The site on the DUF2158 domain-containing protein poses a mixed chemical problem. Hydrophobic side chains from its helices, strands and loops lie among charged residues and polar backbone groups, and a binder that covers them has to compensate for the water it displaces.

Target sequence: MMPFTHGDVVQLKSGGPLMTVTGIVGVDQHLADLKAIGFSDGDVSVEYFDNNKLERATFRSTSLEKYEE

Starting design, a 76-residue minibinder that meets the target through its first two helices: MSEIQRKVIEILKELLEILDAEIQKGRLFHLWVEFQNYADEFLDIQAAGSPEADEMFEKLFEKLKALKEKVERELQ

Here is the predicted structure of the unmutated complex.
Amino acid sequence: MMPFTHGDVVQLKSGGPLMTVTGIVGVDQHLADLKAIGFSDGDVSVEYFDNNKLERATFRSTSLEKYEE
Amino acid sequence: MSEIQRKVIEILKELLEILDAEIQKGRLFHLWVEFQNYADEFLDIQAAGSPEADEMFEKLFEKLKALKEKVERELQ
């Protein structure tokens, strides 16, 4: 089960900036190697702005919640 | 897979578990960011497949050991 999809807006459950899902482990081939270091299917790559710079990170899906306005 | 590549994978897995738990508590975001940079570096080295890969993994391993020491200090 994939708790998030591309384009979802998410936030860390503990707080932080709004982030956009741009990749999904187990779906996007370029993320497949992340499983070798402990990520699992359904974990997500996200993008967000920090001081006008576009940043990227990968999080476990269990650390994120979908932001719904 | 070389011995150094294996060591890098093992320390990455260890740090992922520790830092994911801290992120869920709302802590250590700056060390999570540093971890992410090193995980990206690992993936880049692996994808490039250059003859110098093991040398690059050695340097990365030293960075990851330093990160682990930072994490341990923060957890005390």

Every gain, loss and neutral result here is a computational estimate, and the structures are likewise computed rather than measured. Each variant is made from the best design so far, initially the start, and compared with it. Only improvements are carried forward.

In this model, L12->W appears to leave the binder far worse at binding the target. The binder's L12, on helix 1, rests against target I37. Tryptophan keeps that contact and adds a hydrogen bond to the I37 backbone, while binder E17 loses its salt bridge to target R60. The contacts alone do not explain so large a drop, but the indole may be too bulky for a space that suits leucine.

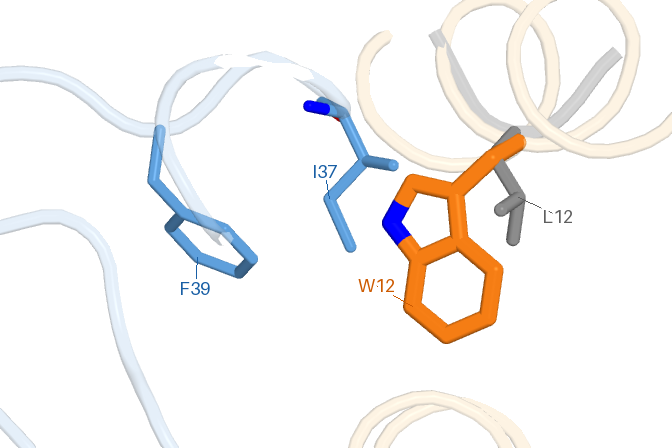
L12->W with target I37 and F39, showing the old side chain in gray, the new one in orange and target residues in blue. In every panel, a dashed line is a polar contact in that particular model; a bond that most other predictions lack is treated as absent in the text.

What L16->M does to predicted binding is leave it about as is. Both side chains reach from helix 1 to target G38, F39 and R60, so flexible methionine seems a fair substitute for leucine. Binder W32 and F35 gain contact with target F39. The E17 salt bridge disappears here too, which suggests that losing it need not be costly.

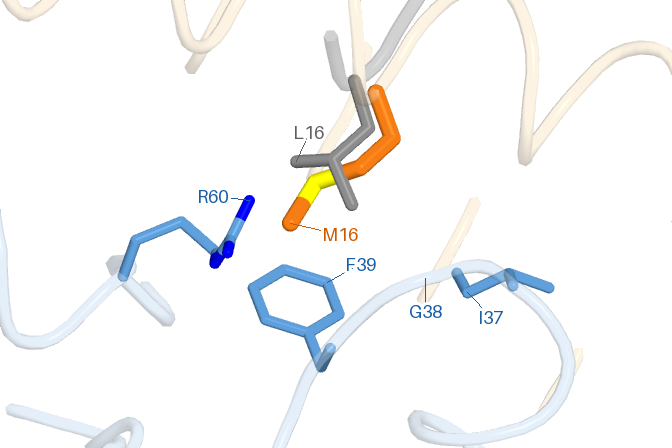
L16->M with target I37, G38, F39 and R60.

Computed for Q5->E: essentially unaltered binding to the target. Neither glutamine nor glutamate makes a lasting target contact from this early position on helix 1, so the added negative charge has no evident partner.

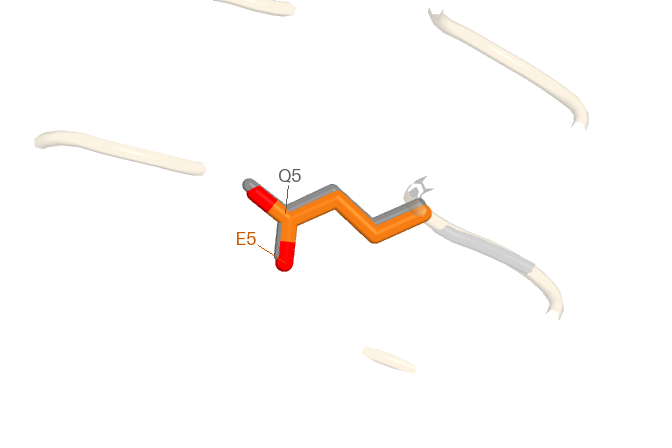
Q5->E, with no target residue near enough to be drawn.

In this model, I23->S appears to make the design a weaker binder. On helix 1, I23 lies against target L12 and hydrogen-bonds through its own backbone to target S14. Serine holds neither contact, and binder D20 loses its hydrogen bond to target S63. The branched hydrophobic side chain probably helps seat this end of the helix, keeping nearby polar groups in position.

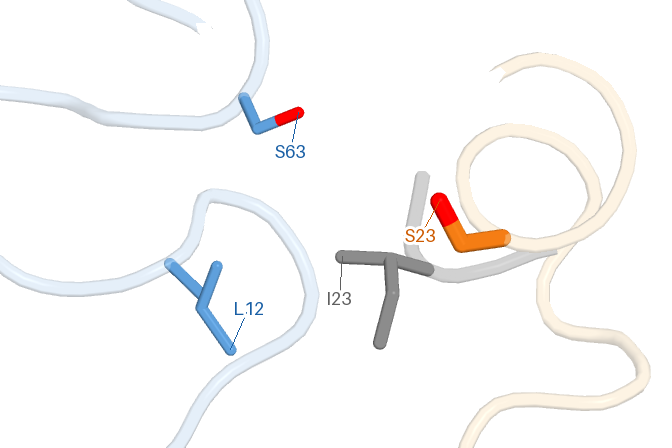
I23->S with target L12 and S63.

What A39->S does to modelled binding is leave it much the same. Alanine on helix 2 only grazes target I37, as does serine. Both are small, and the added hydroxyl finds no hydrogen-bond partner on the target.

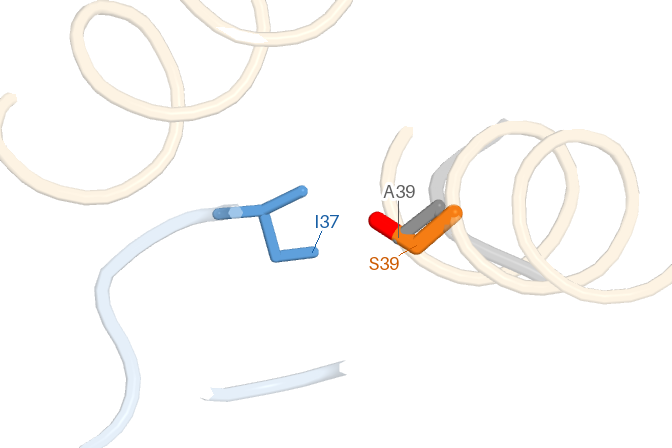
A39->S with target I37.

Computed for Q24->M: little change in binding. The glutamine on helix 1 brushes target S14, T62 and S63, whereas methionine settles against S63. A nonpolar chain touching a small polar residue probably buries too little hydrophobic surface to matter.

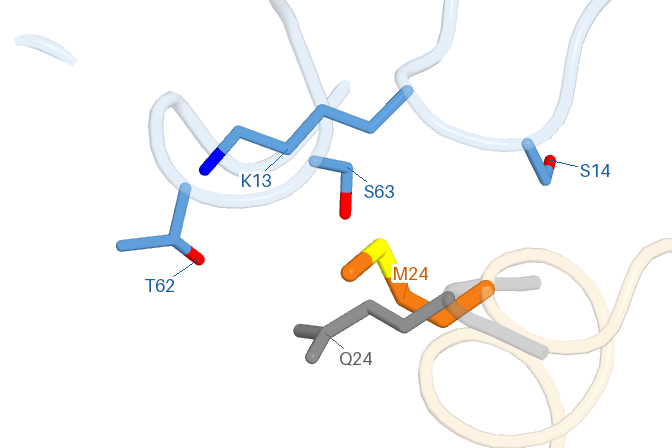
Q24->M with target K13, S14, T62 and S63.

In this model, F42->I appears to leave the binder no better or worse at binding the target. The phenylalanine on helix 2 touches target I37, and the shorter isoleucine has no consistent target contact. Elsewhere, binder I23 picks up target F59, which may compensate. In this background, a smaller hydrophobic residue can stand in for the ring.

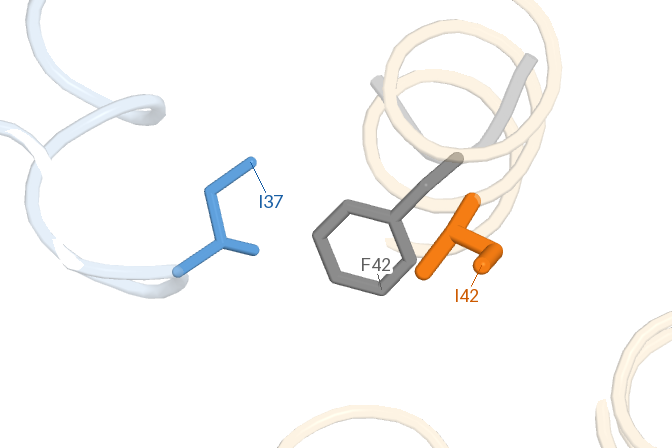
F42->I with target I37.

What Q36->R does to predicted binding is weaken it. From helix 2, Q36 lies across the target's strand residues A57 and T58 and hydrogen-bonds to the T58 backbone. Arginine keeps the packing and still bonds to T58, though no longer to its backbone, and binder E17 loses its salt bridge. The long, charged side chain may fit poorly so close to the strand.

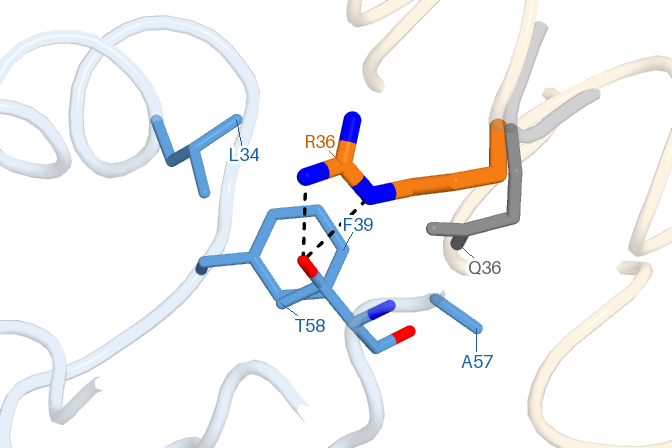
Q36->R with target L34, F39, A57 and T58.

Computed for Q46->D: roughly unaltered binding. Glutamine on helix 2 hydrogen-bonds to target D33. Aspartate, shorter and of the same charge as D33, makes no stable target contact, and binder I23 slips off target L12. The original hydrogen bond therefore seems to be worth little, perhaps because water satisfies these groups just as well.

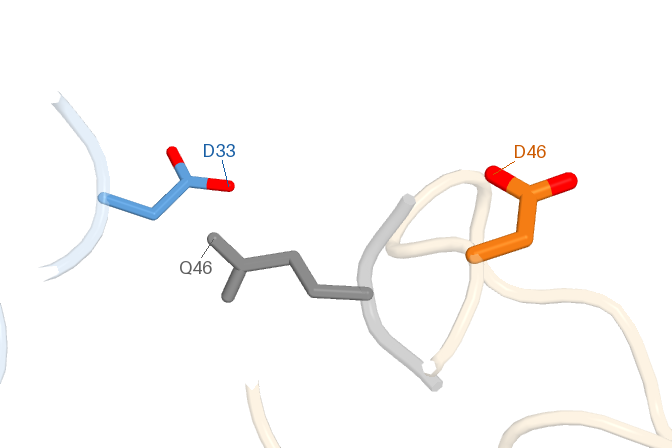
Q46->D with target D33.

In this model, Q46->M appears to leave the binder better at binding the target. Methionine replaces the hydrogen bond to target D33 with packing against the same residue, and binder F42 now touches D33 as well. Even a charged residue has carbon atoms to cover, and covering them appears more useful here than pairing with the carboxylate. The M46 variant becomes the best design so far.

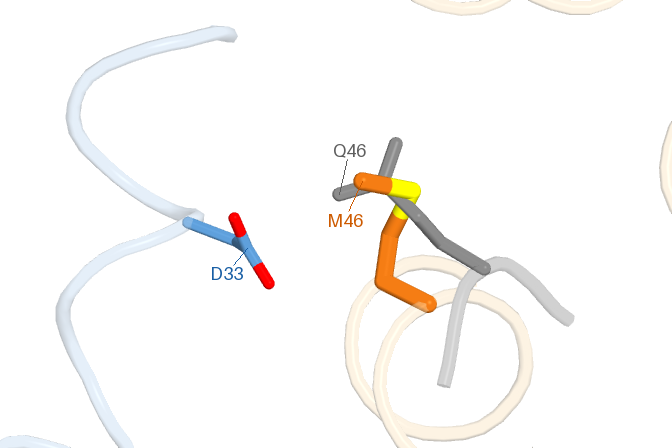
Q46->M with target D33.

What Q36->H does to computed binding is weaken it. Histidine keeps a hydrogen bond to the target's T58 backbone, adds one to the R56 backbone, and shifts its packing from A57 and T58 to R56 and A57. Nearby binder aromatics gain contacts, while the E17 salt bridge goes. The added contacts do not account for a decline; possibly the rigid ring, like arginine, takes up too much room beside the strand.

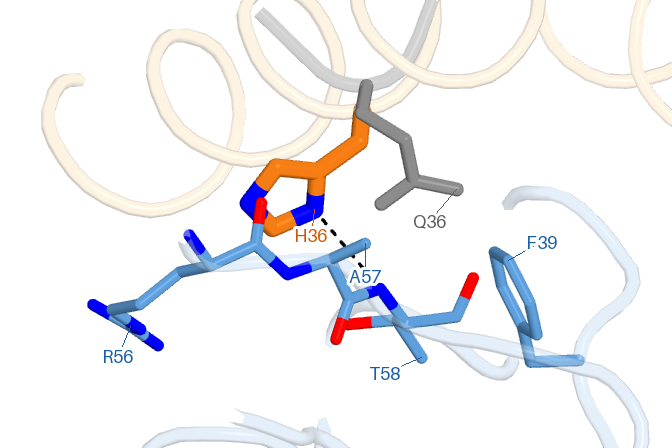
Q36->H with target F39, R56, A57 and T58.

Computed for W32->Y: tighter binding to the target. Tryptophan on helix 2 sits against target F59. Tyrosine preserves that aromatic contact and adds a hydrogen bond to the target's T58 backbone. Binder F29 also reaches F59, binder I23 moves there from target L12, and binder Q24 bonds to target S63. The smaller ring may let its neighbors close in while its hydroxyl anchors it. Y32 joins M46 in the best design so far.

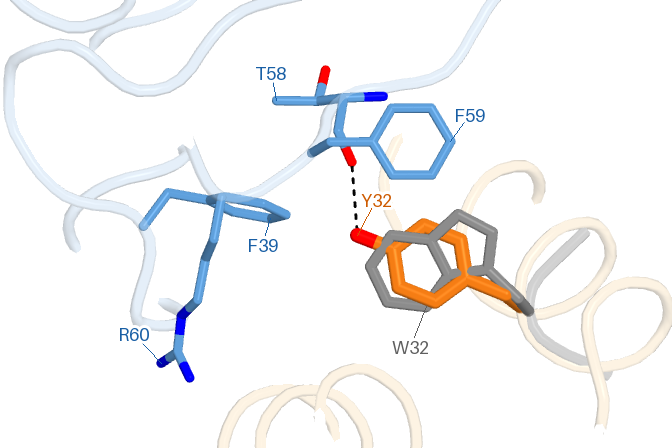
W32->Y with target F39, T58, F59 and R60.

In this model, Y32->F appears to leave the binder worse at binding the target. Phenylalanine lacks only the hydroxyl: the ring still meets target F59, but the bond to the T58 backbone is gone, and no other contact changes. This points to the hydrogen bond as an important part of tyrosine's advantage, beyond ring size.

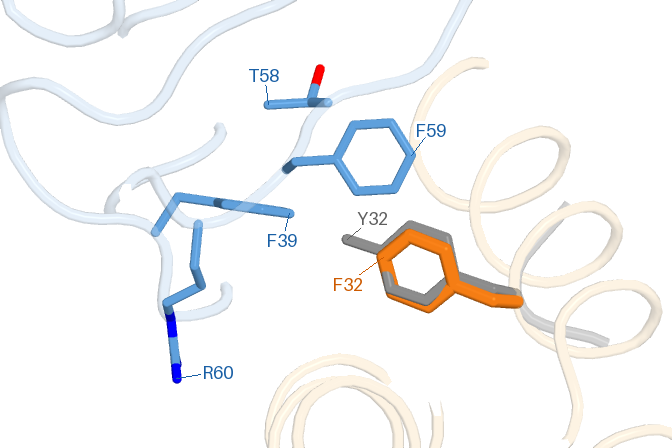
Y32->F with target F39, T58, F59 and R60.

What F42->K does to predicted binding is weaken it greatly. The phenylalanine now covers target D33 and I37. Lysine still touches I37 and forms a salt bridge with D33, but binder M46 loses its hold on D33. Since isoleucine is tolerated in the earlier background, the likely problem is a charge among hydrophobic side chains, where the salt bridge cannot repay the cost of shedding water and disturbing M46.

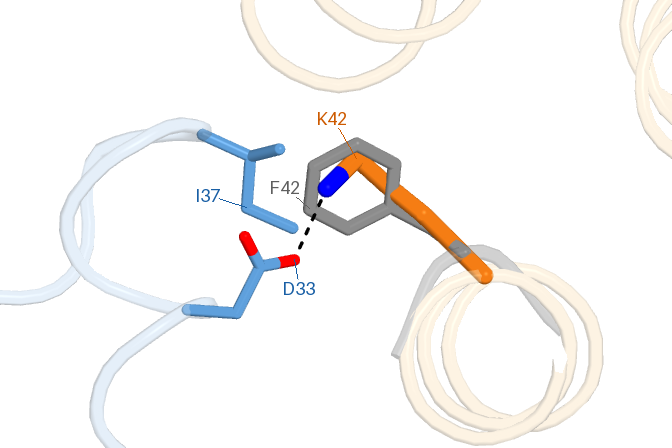
F42->K with target D33 and I37.

Computed for L12->K: much weaker binding to the target. Lysine touches target I37 just as leucine does, so the contacts offer no explanation. Partial burial of its charge is a plausible cause. Together with the tryptophan variant, this suggests that binder position 12 needs both moderate size and nonpolar character.

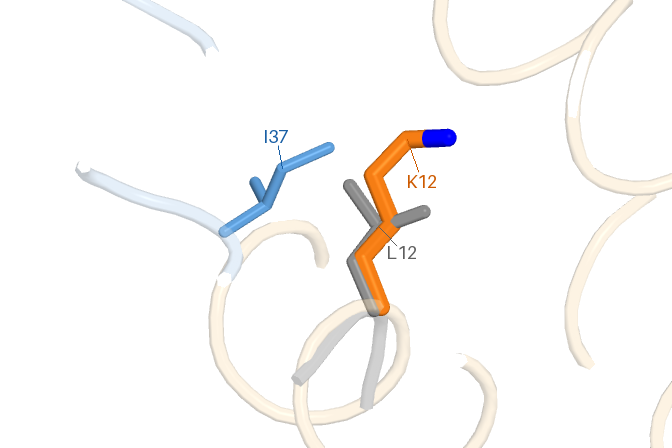
L12->K with target I37.

In this model, Q36->S appears to make the design a stronger binder. Serine keeps the contact with target A57 and the hydrogen bond to the T58 backbone, giving up the packing against T58. Binder F29 gains target P17 and binder L43 gains target L31, although binder D40 loses its salt bridge to target R56. In contrast to arginine and histidine, a short side chain may let helix 2 settle closer while still bonding to the strand. S36 is carried forward with Y32 and M46.

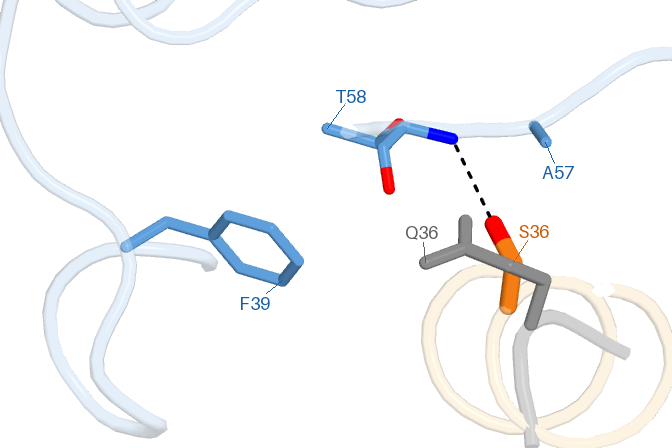
Q36->S with target F39, A57 and T58.

What M46->Y does to modelled binding is leave it about as is. Tyrosine covers target D33 as methionine does, while binder F42 loses D33 and binder L43 loses target L31. Either side chain seems to supply enough packing surface, and M46 stays.

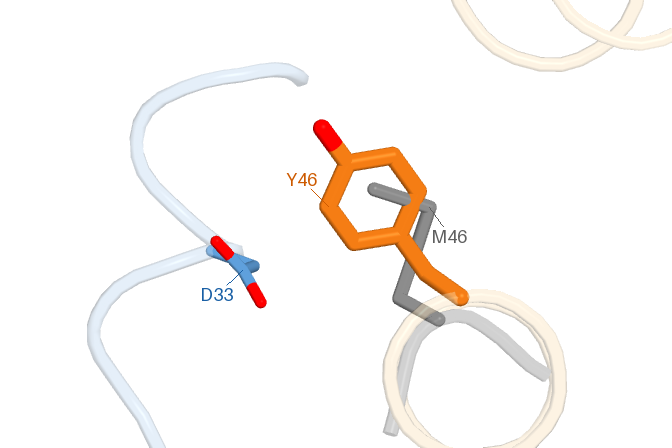
M46->Y with target D33.

Computed for Q24->H: about the same binding. In the best design so far, the glutamine hydrogen-bonds to target S63, and histidine simply rests against that serine. As with methionine at this position, the way the binder meets this polar spot appears to matter little.

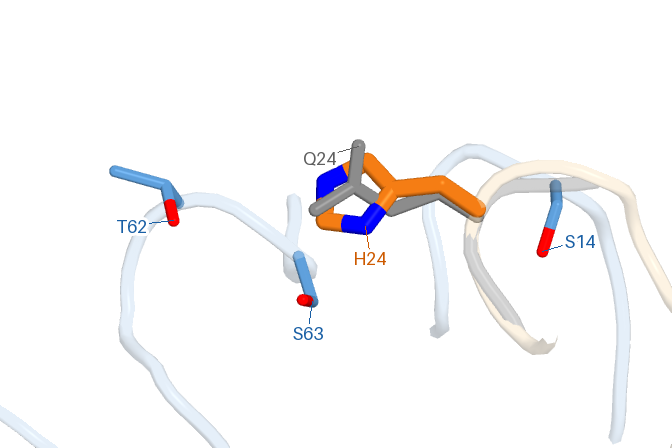
Q24->H with target S14, T62 and S63.

In this model, K13->M appears neither to help nor to hurt binding. The binder's K13, on helix 1, leans on target I37, presumably through its hydrocarbon stem. Methionine makes the same contact without a charge, which suggests that the amino group contributes little.

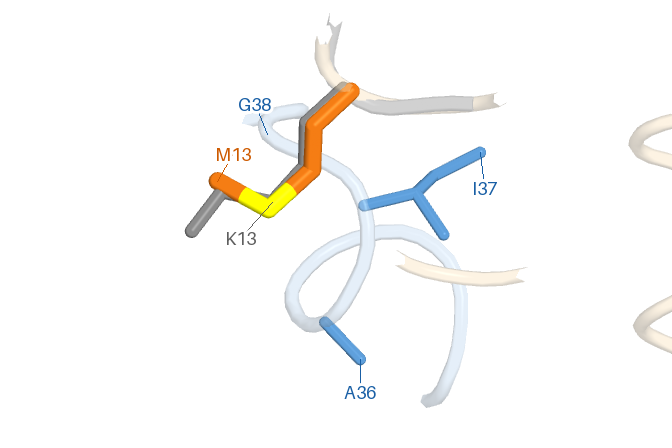
K13->M with target A36, I37 and G38.

The best design overall is W32->Y + Q36->S + Q46->M. It is predicted to bind far better than the start, and its interface is modelled with confidence.

Final sequence: MSEIQRKVIEILKELLEILDAEIQKGRLFHLYVEFSNYADEFLDIMAAGSPEADEMFEKLFEKLKALKEKVERELQ

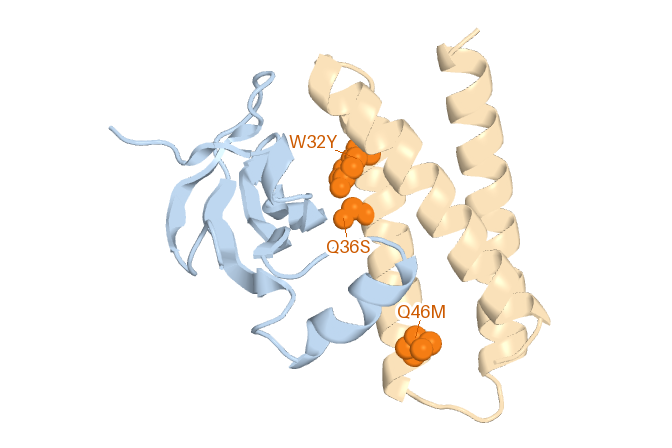
The whole final complex, with the target in pale blue, the binder in pale orange and the side chains that differ from the start as orange spheres.

The predictions favor a binder that surrounds target I37 with well-fitted nonpolar surface, supplied here by I9, L12, F42 and the stem of K13. Binder position 12 does best with leucine, and position 42 accepts phenylalanine or, in the starting background, isoleucine. Lysine at either position and tryptophan at 12 are the edits most to be avoided. Next to target D33, a sizeable packing residue such as methionine or tyrosine at binder position 46 is preferred over glutamine or aspartate.

Along the target strand from A57 to F59, the predictions favor backbone hydrogen bonds from side chains of suitable size. That means tyrosine at binder position 32, which combines a ring against F59 with a hydroxyl for T58, and a small serine at 36, where arginine and histidine are disfavored. Binder position 23 does better with hydrophobic isoleucine than with serine, and 16 takes leucine or methionine. Binder D20, F29, F35 and L43 also line the interface, but their preferences are untested. The edits tried at binder positions 5, 13, 24 and 39 make little difference. Across the site, an extra hydrogen bond or salt bridge is not expected to rescue a side chain whose bulk or charge fits its surroundings poorly.